# Changes to a minibinder against the copper-sensing repressor CsoR

This site on CsoR, a copper-sensing transcriptional repressor from Bacillota, posed a problem of mixed chemistry. Its helices present leucine, isoleucine and valine side chains interspersed with charged and polar groups. A binder has to shield the greasy parts from water without burying the polar ones unpaired.

Target sequence: MLNEHEQANIKTRLRKISGQINGIEKMVDEKRYCVDVLQQVMAARSALNQVALIILESHTKSCVVTAIQENRTEESVKELVDVLARFTK

Starting design, a minibinder of 91 residues: SEEYSKLALEFGKQLADTEDGKILIKKLIEVINNADEDQPPVTKGAAQLAVPIIMFSKEKEEQLEGFLSVLSEENREMAEEIVEEMEELMQ

Co-folded model of the target and the binder:
């Protein structure tokens, strides 16, 4: 669950990414060099990945809290490993 | 916060020297190394979880050196501060 600070940070980042995507669309309209467009696509992808890391970190903290407060460490660890494997390389 | 740090210590103590703990450390290193410079809370959070697992392990000194050696200088300094913080809480 995201707190207010995390939510605000994520929304700010997503607004910037929206601008990047709009810029990419404009570059396509202007028939810009394909490699330059590709570089901007990769930058937007990287920016989205950073948002994913913020969400992942928040989920990880929640899993640790739950594991200890509810004595469910084995279950929480297996979820963390699975989630991290899916959303990091 | 200090409250989360205490929970992370208890969590790490249960994972030290386990296969799941070793896997989790590797994934947390990936989080630290893939985070942009402007995401200190993400890198700190990952280190706060990884460091206790290492500090309760049988080969603590070797594992800590290995963990620190794969981090950038900035992240290594941050991780060393977390080690000191955890050592104080363990007393």
């Amino acid at each position: 669950m995201l707190n207010e600070h995390e939510q605000a940070n994520i929304k700010t980042r997503l607004r910037k990414i929206s601008g990047q995507i709009n810029g990419i669309e404009k570059m396509v309209d202007e028939k810009r060099y394909c490699v330059d467009v590709l570089q901007q696509v990769m930058a937007a992808r990287s920016a989205l990945n950073q948002v994913a890391l913020i969400i992942l970190e928040s989920h990880t903290k929640s899993c640790v809290v739950t594991a200890i407060q509810e004595n469910r460490t084995e279950e929480s660890v297996k979820e963390l490993v699975d989630v991290l494997a899916r959303f990091t390389k | 916060s200090e409250e989360y740090s205490k929970l992370a210590l208890e969590f790490g103590k249960q994972l030290a020297d386990t296969e799941d703990g070793k896997i989790l450390i590797k994934k947390l290193i990936e989080v630290i190394n893939n985070a942009d410079e402007d995401q200190p809370p993400v890198t700190k959070g990952a280190a706060q979880l990884a460091v206790p697992i290492i500090m309760f392990s049988k080969e603590k000194e070797e594992q800590l050196e290995g963990f620190l050696s794969v981090l950038s200088e900035e992240n290594r300094e941050m991780a060393e501060e977390i080690v000191e913080e955890m050592e104080e809480l363990m007393q």

All structures and binding outcomes here were computed, and none was measured experimentally. A script chose the changes and applied them to the best design so far.

## L7A + K27L

L7A + K27L left the design a stronger predicted binder. In the binder's first helix, Leu7 had touched target Ile68, and Ala7 lay against both Val65 and Ile68. In its second helix, Leu27 kept the lysine's contacts with target Leu84 and Ala85 and added Val81. Binder Glu3 also reached target Val65 and Gln69, while binder Gln39 left target Arg13.

Leucine plausibly suited the nonpolar patch better than lysine, and alanine may have let the first helix settle closer, but neither change was tested alone. Both were carried forward.

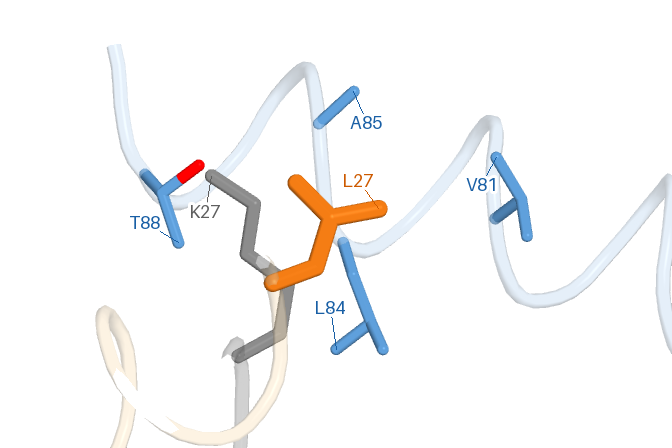
K27L beside target Val81, Leu84, Ala85 and Thr88, with the old side chain in gray, the new one in orange and target residues in blue. In every panel, a dashed line is a polar contact in that particular model; some don't hold up in repeat predictions, and the text doesn't count them.

## Q14D

Per the model, Q14D probably left recognition of the target intact. Gln14, in the binder's first helix, had rested against target Thr73 and hydrogen-bonded to it. The shorter aspartate kept only the hydrogen bond, suggesting that the extra packing mattered little. The change was not kept.

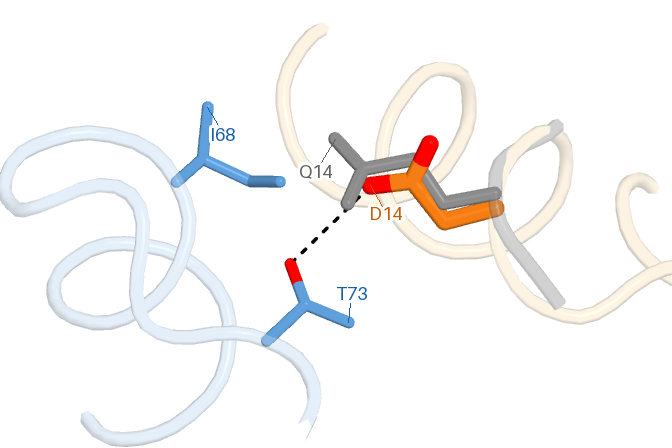
Q14D with target Ile68 and Thr73.

## E30S

With E30S, predicted affinity was maintained. Glu30, in the binder's second helix, had touched target Thr88 and formed a hydrogen bond with it, whereas serine only touched it. That bond may have been worth little because water competes for exposed polar groups. Glutamate was retained.

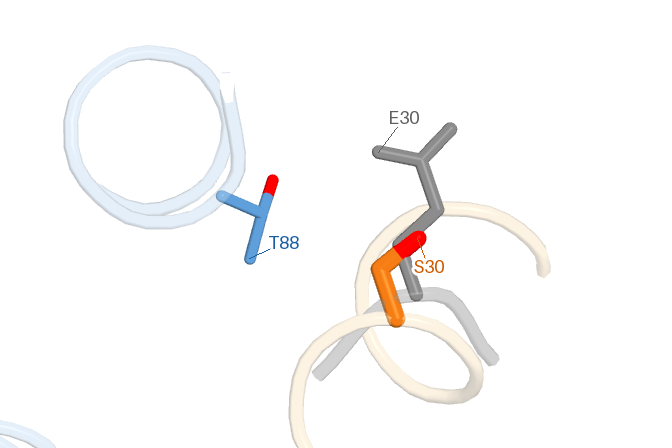
E30S with target Thr88.

## L15Y

Predicted binding by the L15Y variant trailed far behind that of the best design so far. Leu15, in the binder's first helix, had lain against target Val77. With tyrosine, the binder could not be placed reliably, so there were no new contacts to interpret. The large ring may have been too bulky for this spot, and the variant was dropped.

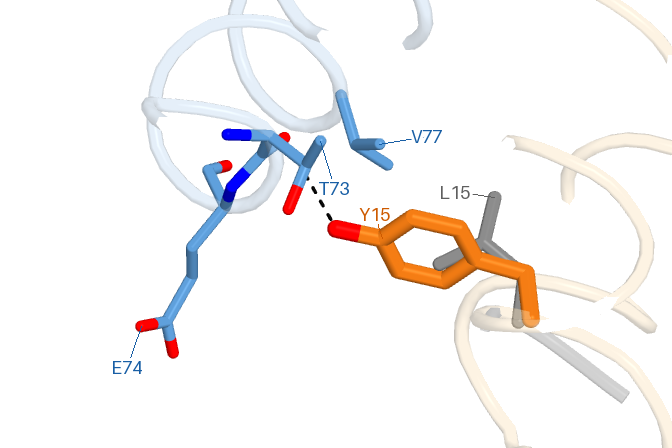
L15Y with target Thr73, Glu74 and Val77.

## F11I + N34D

F11I + N34D left the design a much weaker predicted binder, with no dependable model of the complex. Phe11, in the binder's first helix, had spanned target Val64, Ala67, Ile68, Thr73 and Val77, while Asn34 in its second helix had only grazed target Asn49. Losing the ring's broad nonpolar coverage seemed the likelier cause, although the added negative charge could not be excluded. Neither change was kept.

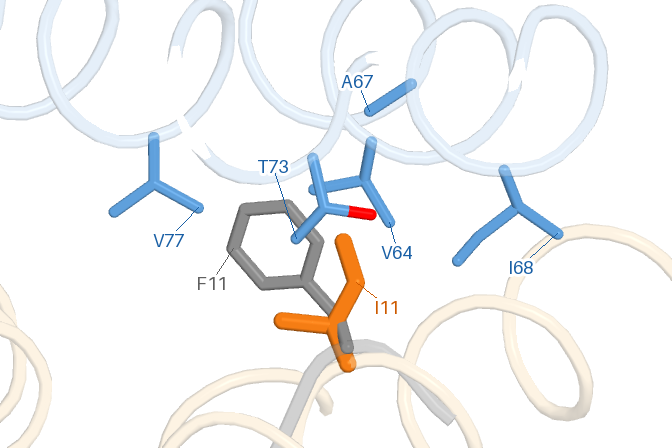
F11I with target Val64, Ala67, Ile68, Thr73 and Val77.

## Y4I + L15A

According to the model, Y4I + L15A probably impaired recognition severely. Both positions sat in the binder's first helix, where Tyr4 had covered target Lys61, Val64 and Val65, and binder Leu15 had met target Val77. No trustworthy binding arrangement emerged. Shrinking both side chains may have removed too much packing, but their effects could not be separated. The pair was discarded.

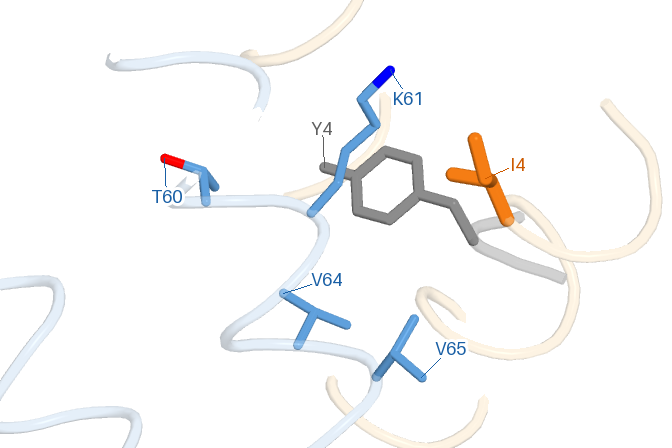
Y4I with target Thr60, Lys61, Val64 and Val65.

## L49F

After L49F, predicted affinity worsened sharply. Leu49, in the binder's third helix, had rested on target Val64, and with phenylalanine the binder's placement became uncertain. Both side chains are hydrophobic, so the ring's size or rigid shape was the more likely problem. Leucine stayed.

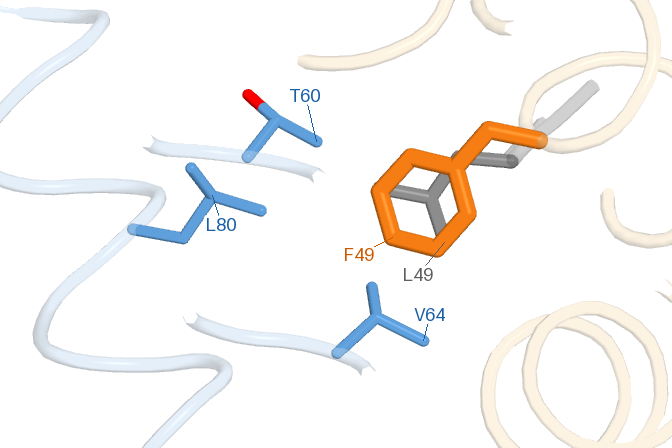
L49F with target Thr60, Val64 and Leu80.

## A46L

Computed binding by the A46L variant surpassed that of the best design so far. Ala46, in the binder's third helix, had made no consistent contact, whereas leucine reached target Thr60. Binder Val31 also met target Phe87, binder Leu15 met target Thr73, and binder Lys44 formed a backbone hydrogen bond to target Glu57. The hydrogen bond from binder Glu30 to target Thr88 was lost.

Threonine offers a methyl group for nonpolar packing, and the longer side chain probably filled a gap beside it. A46L was carried forward.

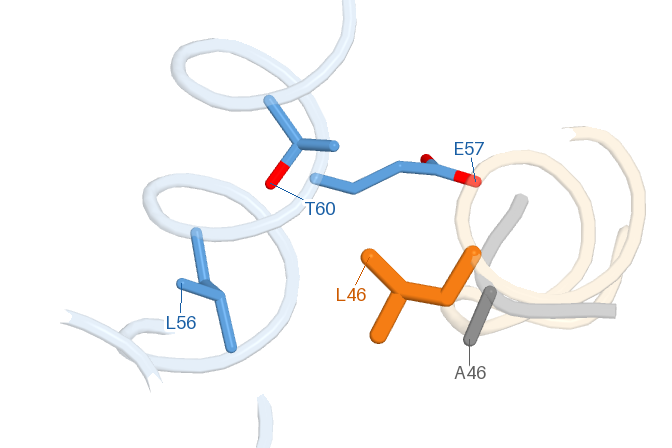
A46L with target Leu56, Glu57 and Thr60.

## D20S

D20S left the design about as good a binder in the prediction. Asp20, in the binder's second helix, had touched target Val77 and formed a salt bridge with Lys78. Serine lost the bridge and only brushed Val77, while binder Thr43 gained contact with target Leu53. The charge pair appeared dispensable, but the change was not adopted.

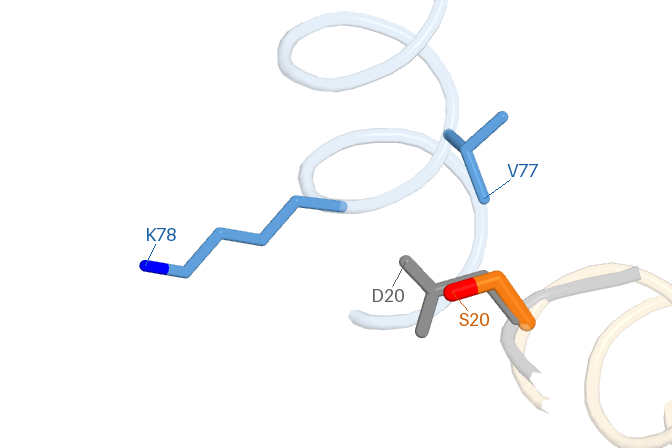
D20S with target Val77 and Lys78.

## L49Y

The model indicated that L49Y probably impaired recognition greatly. Where binder Leu49 had touched only target Val64, tyrosine reached Thr60 and Lys61 too, and further contacts appeared elsewhere. However, binder Glu3, Tyr4 and Phe11 lost their respective contacts with target Val65, Val64 and Leu80.

Together with L49F, this suggested that an aromatic ring here disturbed the seating of the binder's first helix. A side chain can touch more of the target and still spoil the overall fit. The variant was dropped.

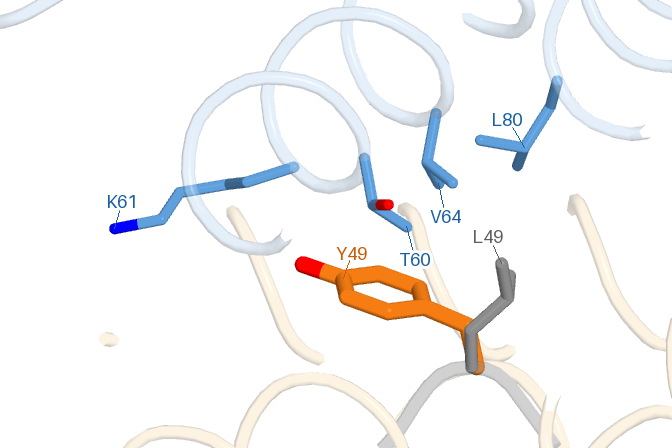
L49Y with target Thr60, Lys61, Val64 and Leu80.

## I23K

With I23K, expected affinity held steady. In the binder's second helix, lysine lay against target Val81 as isoleucine had, presumably using its hydrocarbon stem while its charge stayed in water. Binder Gln39 gained contact with target Gln50, and binder Asp38 lost its salt bridge to target Arg13. Isoleucine was retained.

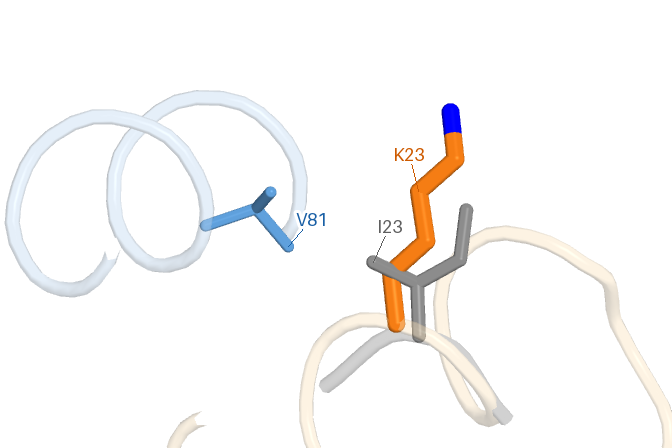
I23K with target Val81.

## L15V

Predicted binding by the L15V variant exceeded that of the best design so far. Binder Leu15 had touched target Thr73 and Val77, and valine kept only Val77. Meanwhile, binder Phe11 gained target Ser76, and binder Leu24 gained target Leu80. A more compact side chain may have let these residues sit closer, which would also fit the poor result with tyrosine. Alanine, smaller still, had been tried only alongside Y4I, leaving the lower size limit unclear. L15V was carried forward.

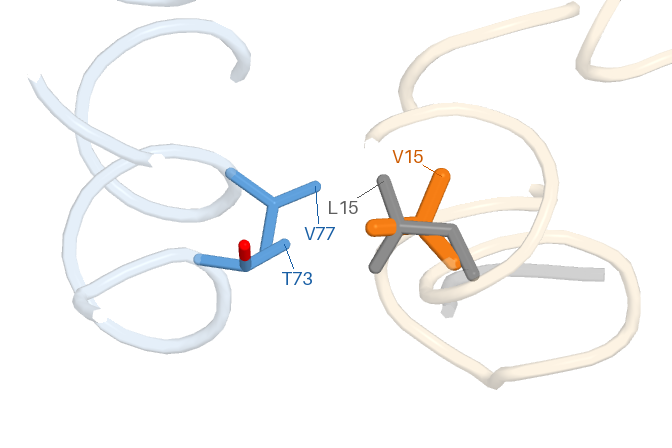
L15V with target Thr73 and Val77.

## T43V

T43V gave an equally good binder, near enough, in the model. Thr43, in the loop before the binder's third helix, had only skimmed target Glu57, and the similarly shaped valine did the same. The hydroxyl group apparently contributed little. The change was not kept.

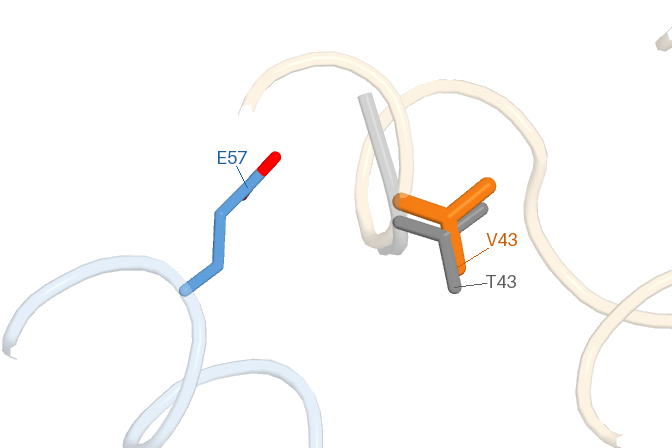
T43V with target Glu57.

## V42S

Per the model, V42S probably preserved recognition. Val42, in the same binder loop, had lain against target Leu53 and Ile54, whereas serine made only a glancing contact with Glu57. Binder Pro41 took up contacts with target Gln50, Leu53 and Ile54, which may have compensated. Valine stayed.

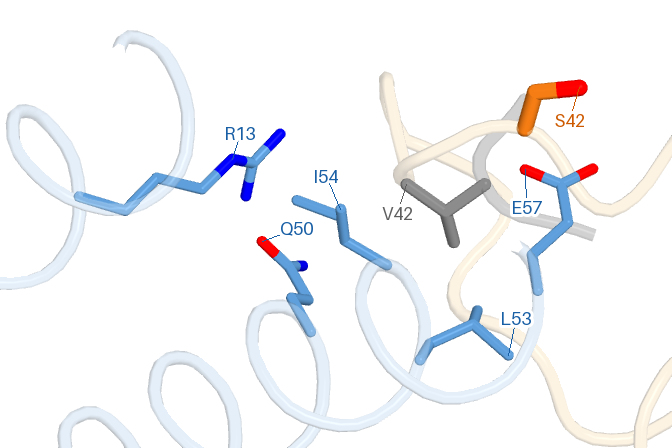
V42S with target Gln50, Leu53, Ile54 and Glu57.

## K26A

After K26A, computed affinity was essentially unchanged. Neither lysine nor alanine at this position in the binder's second helix made lasting contact with the target. Both suit a helix, so the swap probably disturbed little. It was not carried forward.

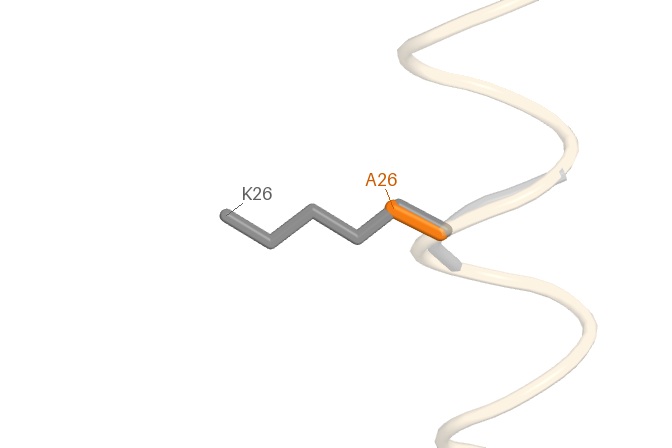
K26A, with no target residue near enough to be drawn.

## D20V + G45Q

Modelled binding by the D20V + G45Q variant fell far short of that of the best design so far. Binder Asp20 had contacted target Val77 and Lys78, and Gly45 in the binder's third helix had made a backbone hydrogen bond to target Glu57. The new complex was too uncertain to interpret. Since serine had been tolerated at position 20, crowding by glutamine at 45 was a plausible cause, but valine at 20 could also have been responsible. Both changes were discarded.

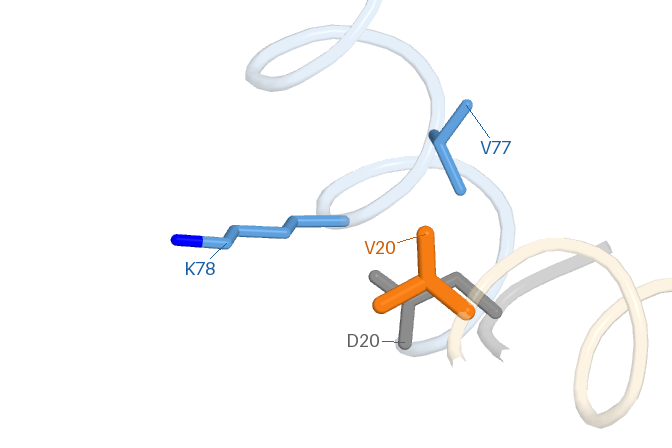
D20V with target Val77 and Lys78.

## L46A

L46A left the design a weaker predicted binder. Restoring alanine in the binder's third helix removed the contact with target Thr60. Binder Tyr4, Phe11 and Leu24 also lost their respective contacts with target Val65, Ser76 and Val77, although binder Glu30 regained its hydrogen bond to target Thr88. The reversal supported the idea that leucine helped seat the wider interface, and Leu46 stayed.

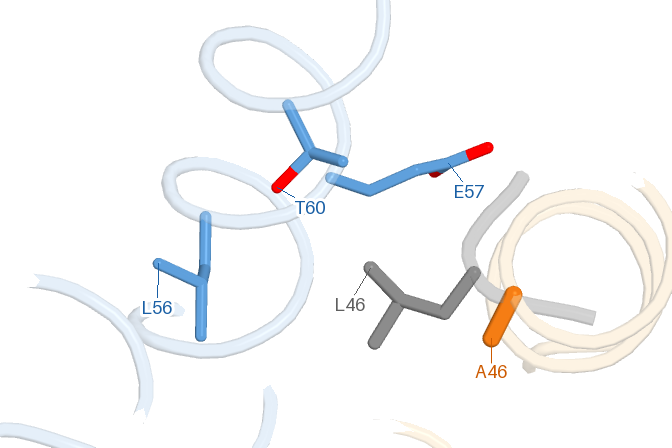
L46A with target Leu56, Glu57 and Thr60.

## A35Y

In the model, A35Y probably left recognition much as it was. Ala35, in the binder's loop, had scarcely reached target Leu53. Tyrosine lay against target Leu53, Phe87 and Thr88, and made hydrogen bonds involving backbone atoms with Asn49 and Thr88. Neighbouring binder residues gained contacts too. These additions did not explain the unchanged outcome, and the change was not kept.

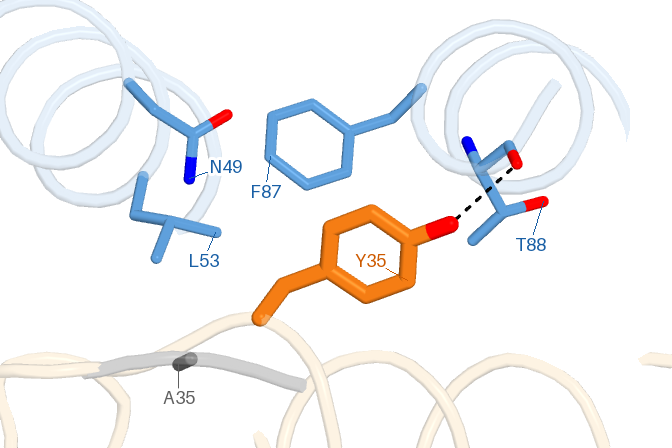
A35Y with target Asn49, Leu53, Phe87 and Thr88.

## L7A + L15V + K27L + A46L

The best design overall carried L7A + L15V + K27L + A46L. It was predicted to bind far better than the starting design, and its interface was modelled with confidence.

Final sequence: SEEYSKAALEFGKQVADTEDGKILIKLLIEVINNADEDQPPVTKGLAQLAVPIIMFSKEKEEQLEGFLSVLSEENREMAEEIVEEMEELMQ

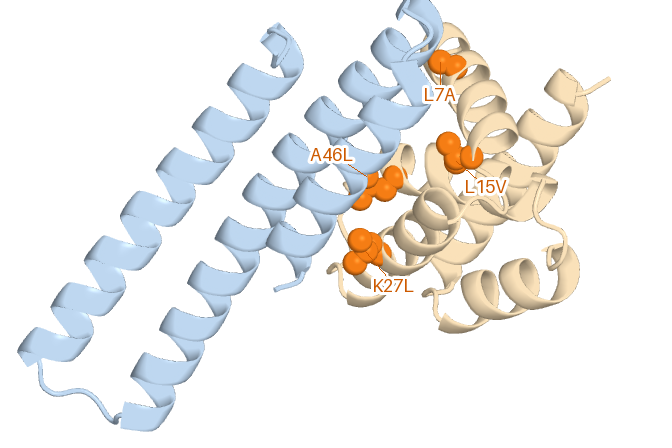
The whole final complex, with the target in pale blue, the binder in pale orange and side chains that differ from the start as orange spheres.

## What this target wants from a binder

The predictions favored nonpolar side chains sized to fit the target's helical surface. In the binder's first helix, Tyr4 and Phe11 covered the region around target Val64, with Phe11 extending to Leu80. Compact Val15 suited target Val77. In the binder's second helix, Leu24 and Leu27 covered the stretch from target Val77 to Ala85, although Leu27 was favored only as a pair with binder Ala7. The third helix did best with leucine at both 46 and 49, against target Thr60 and Val64, next to backbone hydrogen bonds from binder Lys44 and Gly45 to target Glu57.

The single changes tried at binder positions 14, 20, 23, 26, 30, 35, 42 and 43 made little predicted difference, even when they removed a salt bridge or added hydrogen bonds. The predictions argued against aromatic rings at 49, tyrosine at 15 and alanine at 46. On the less direct evidence of paired changes, they also favored leaving binder Tyr4, Phe11 and Gly45 in place.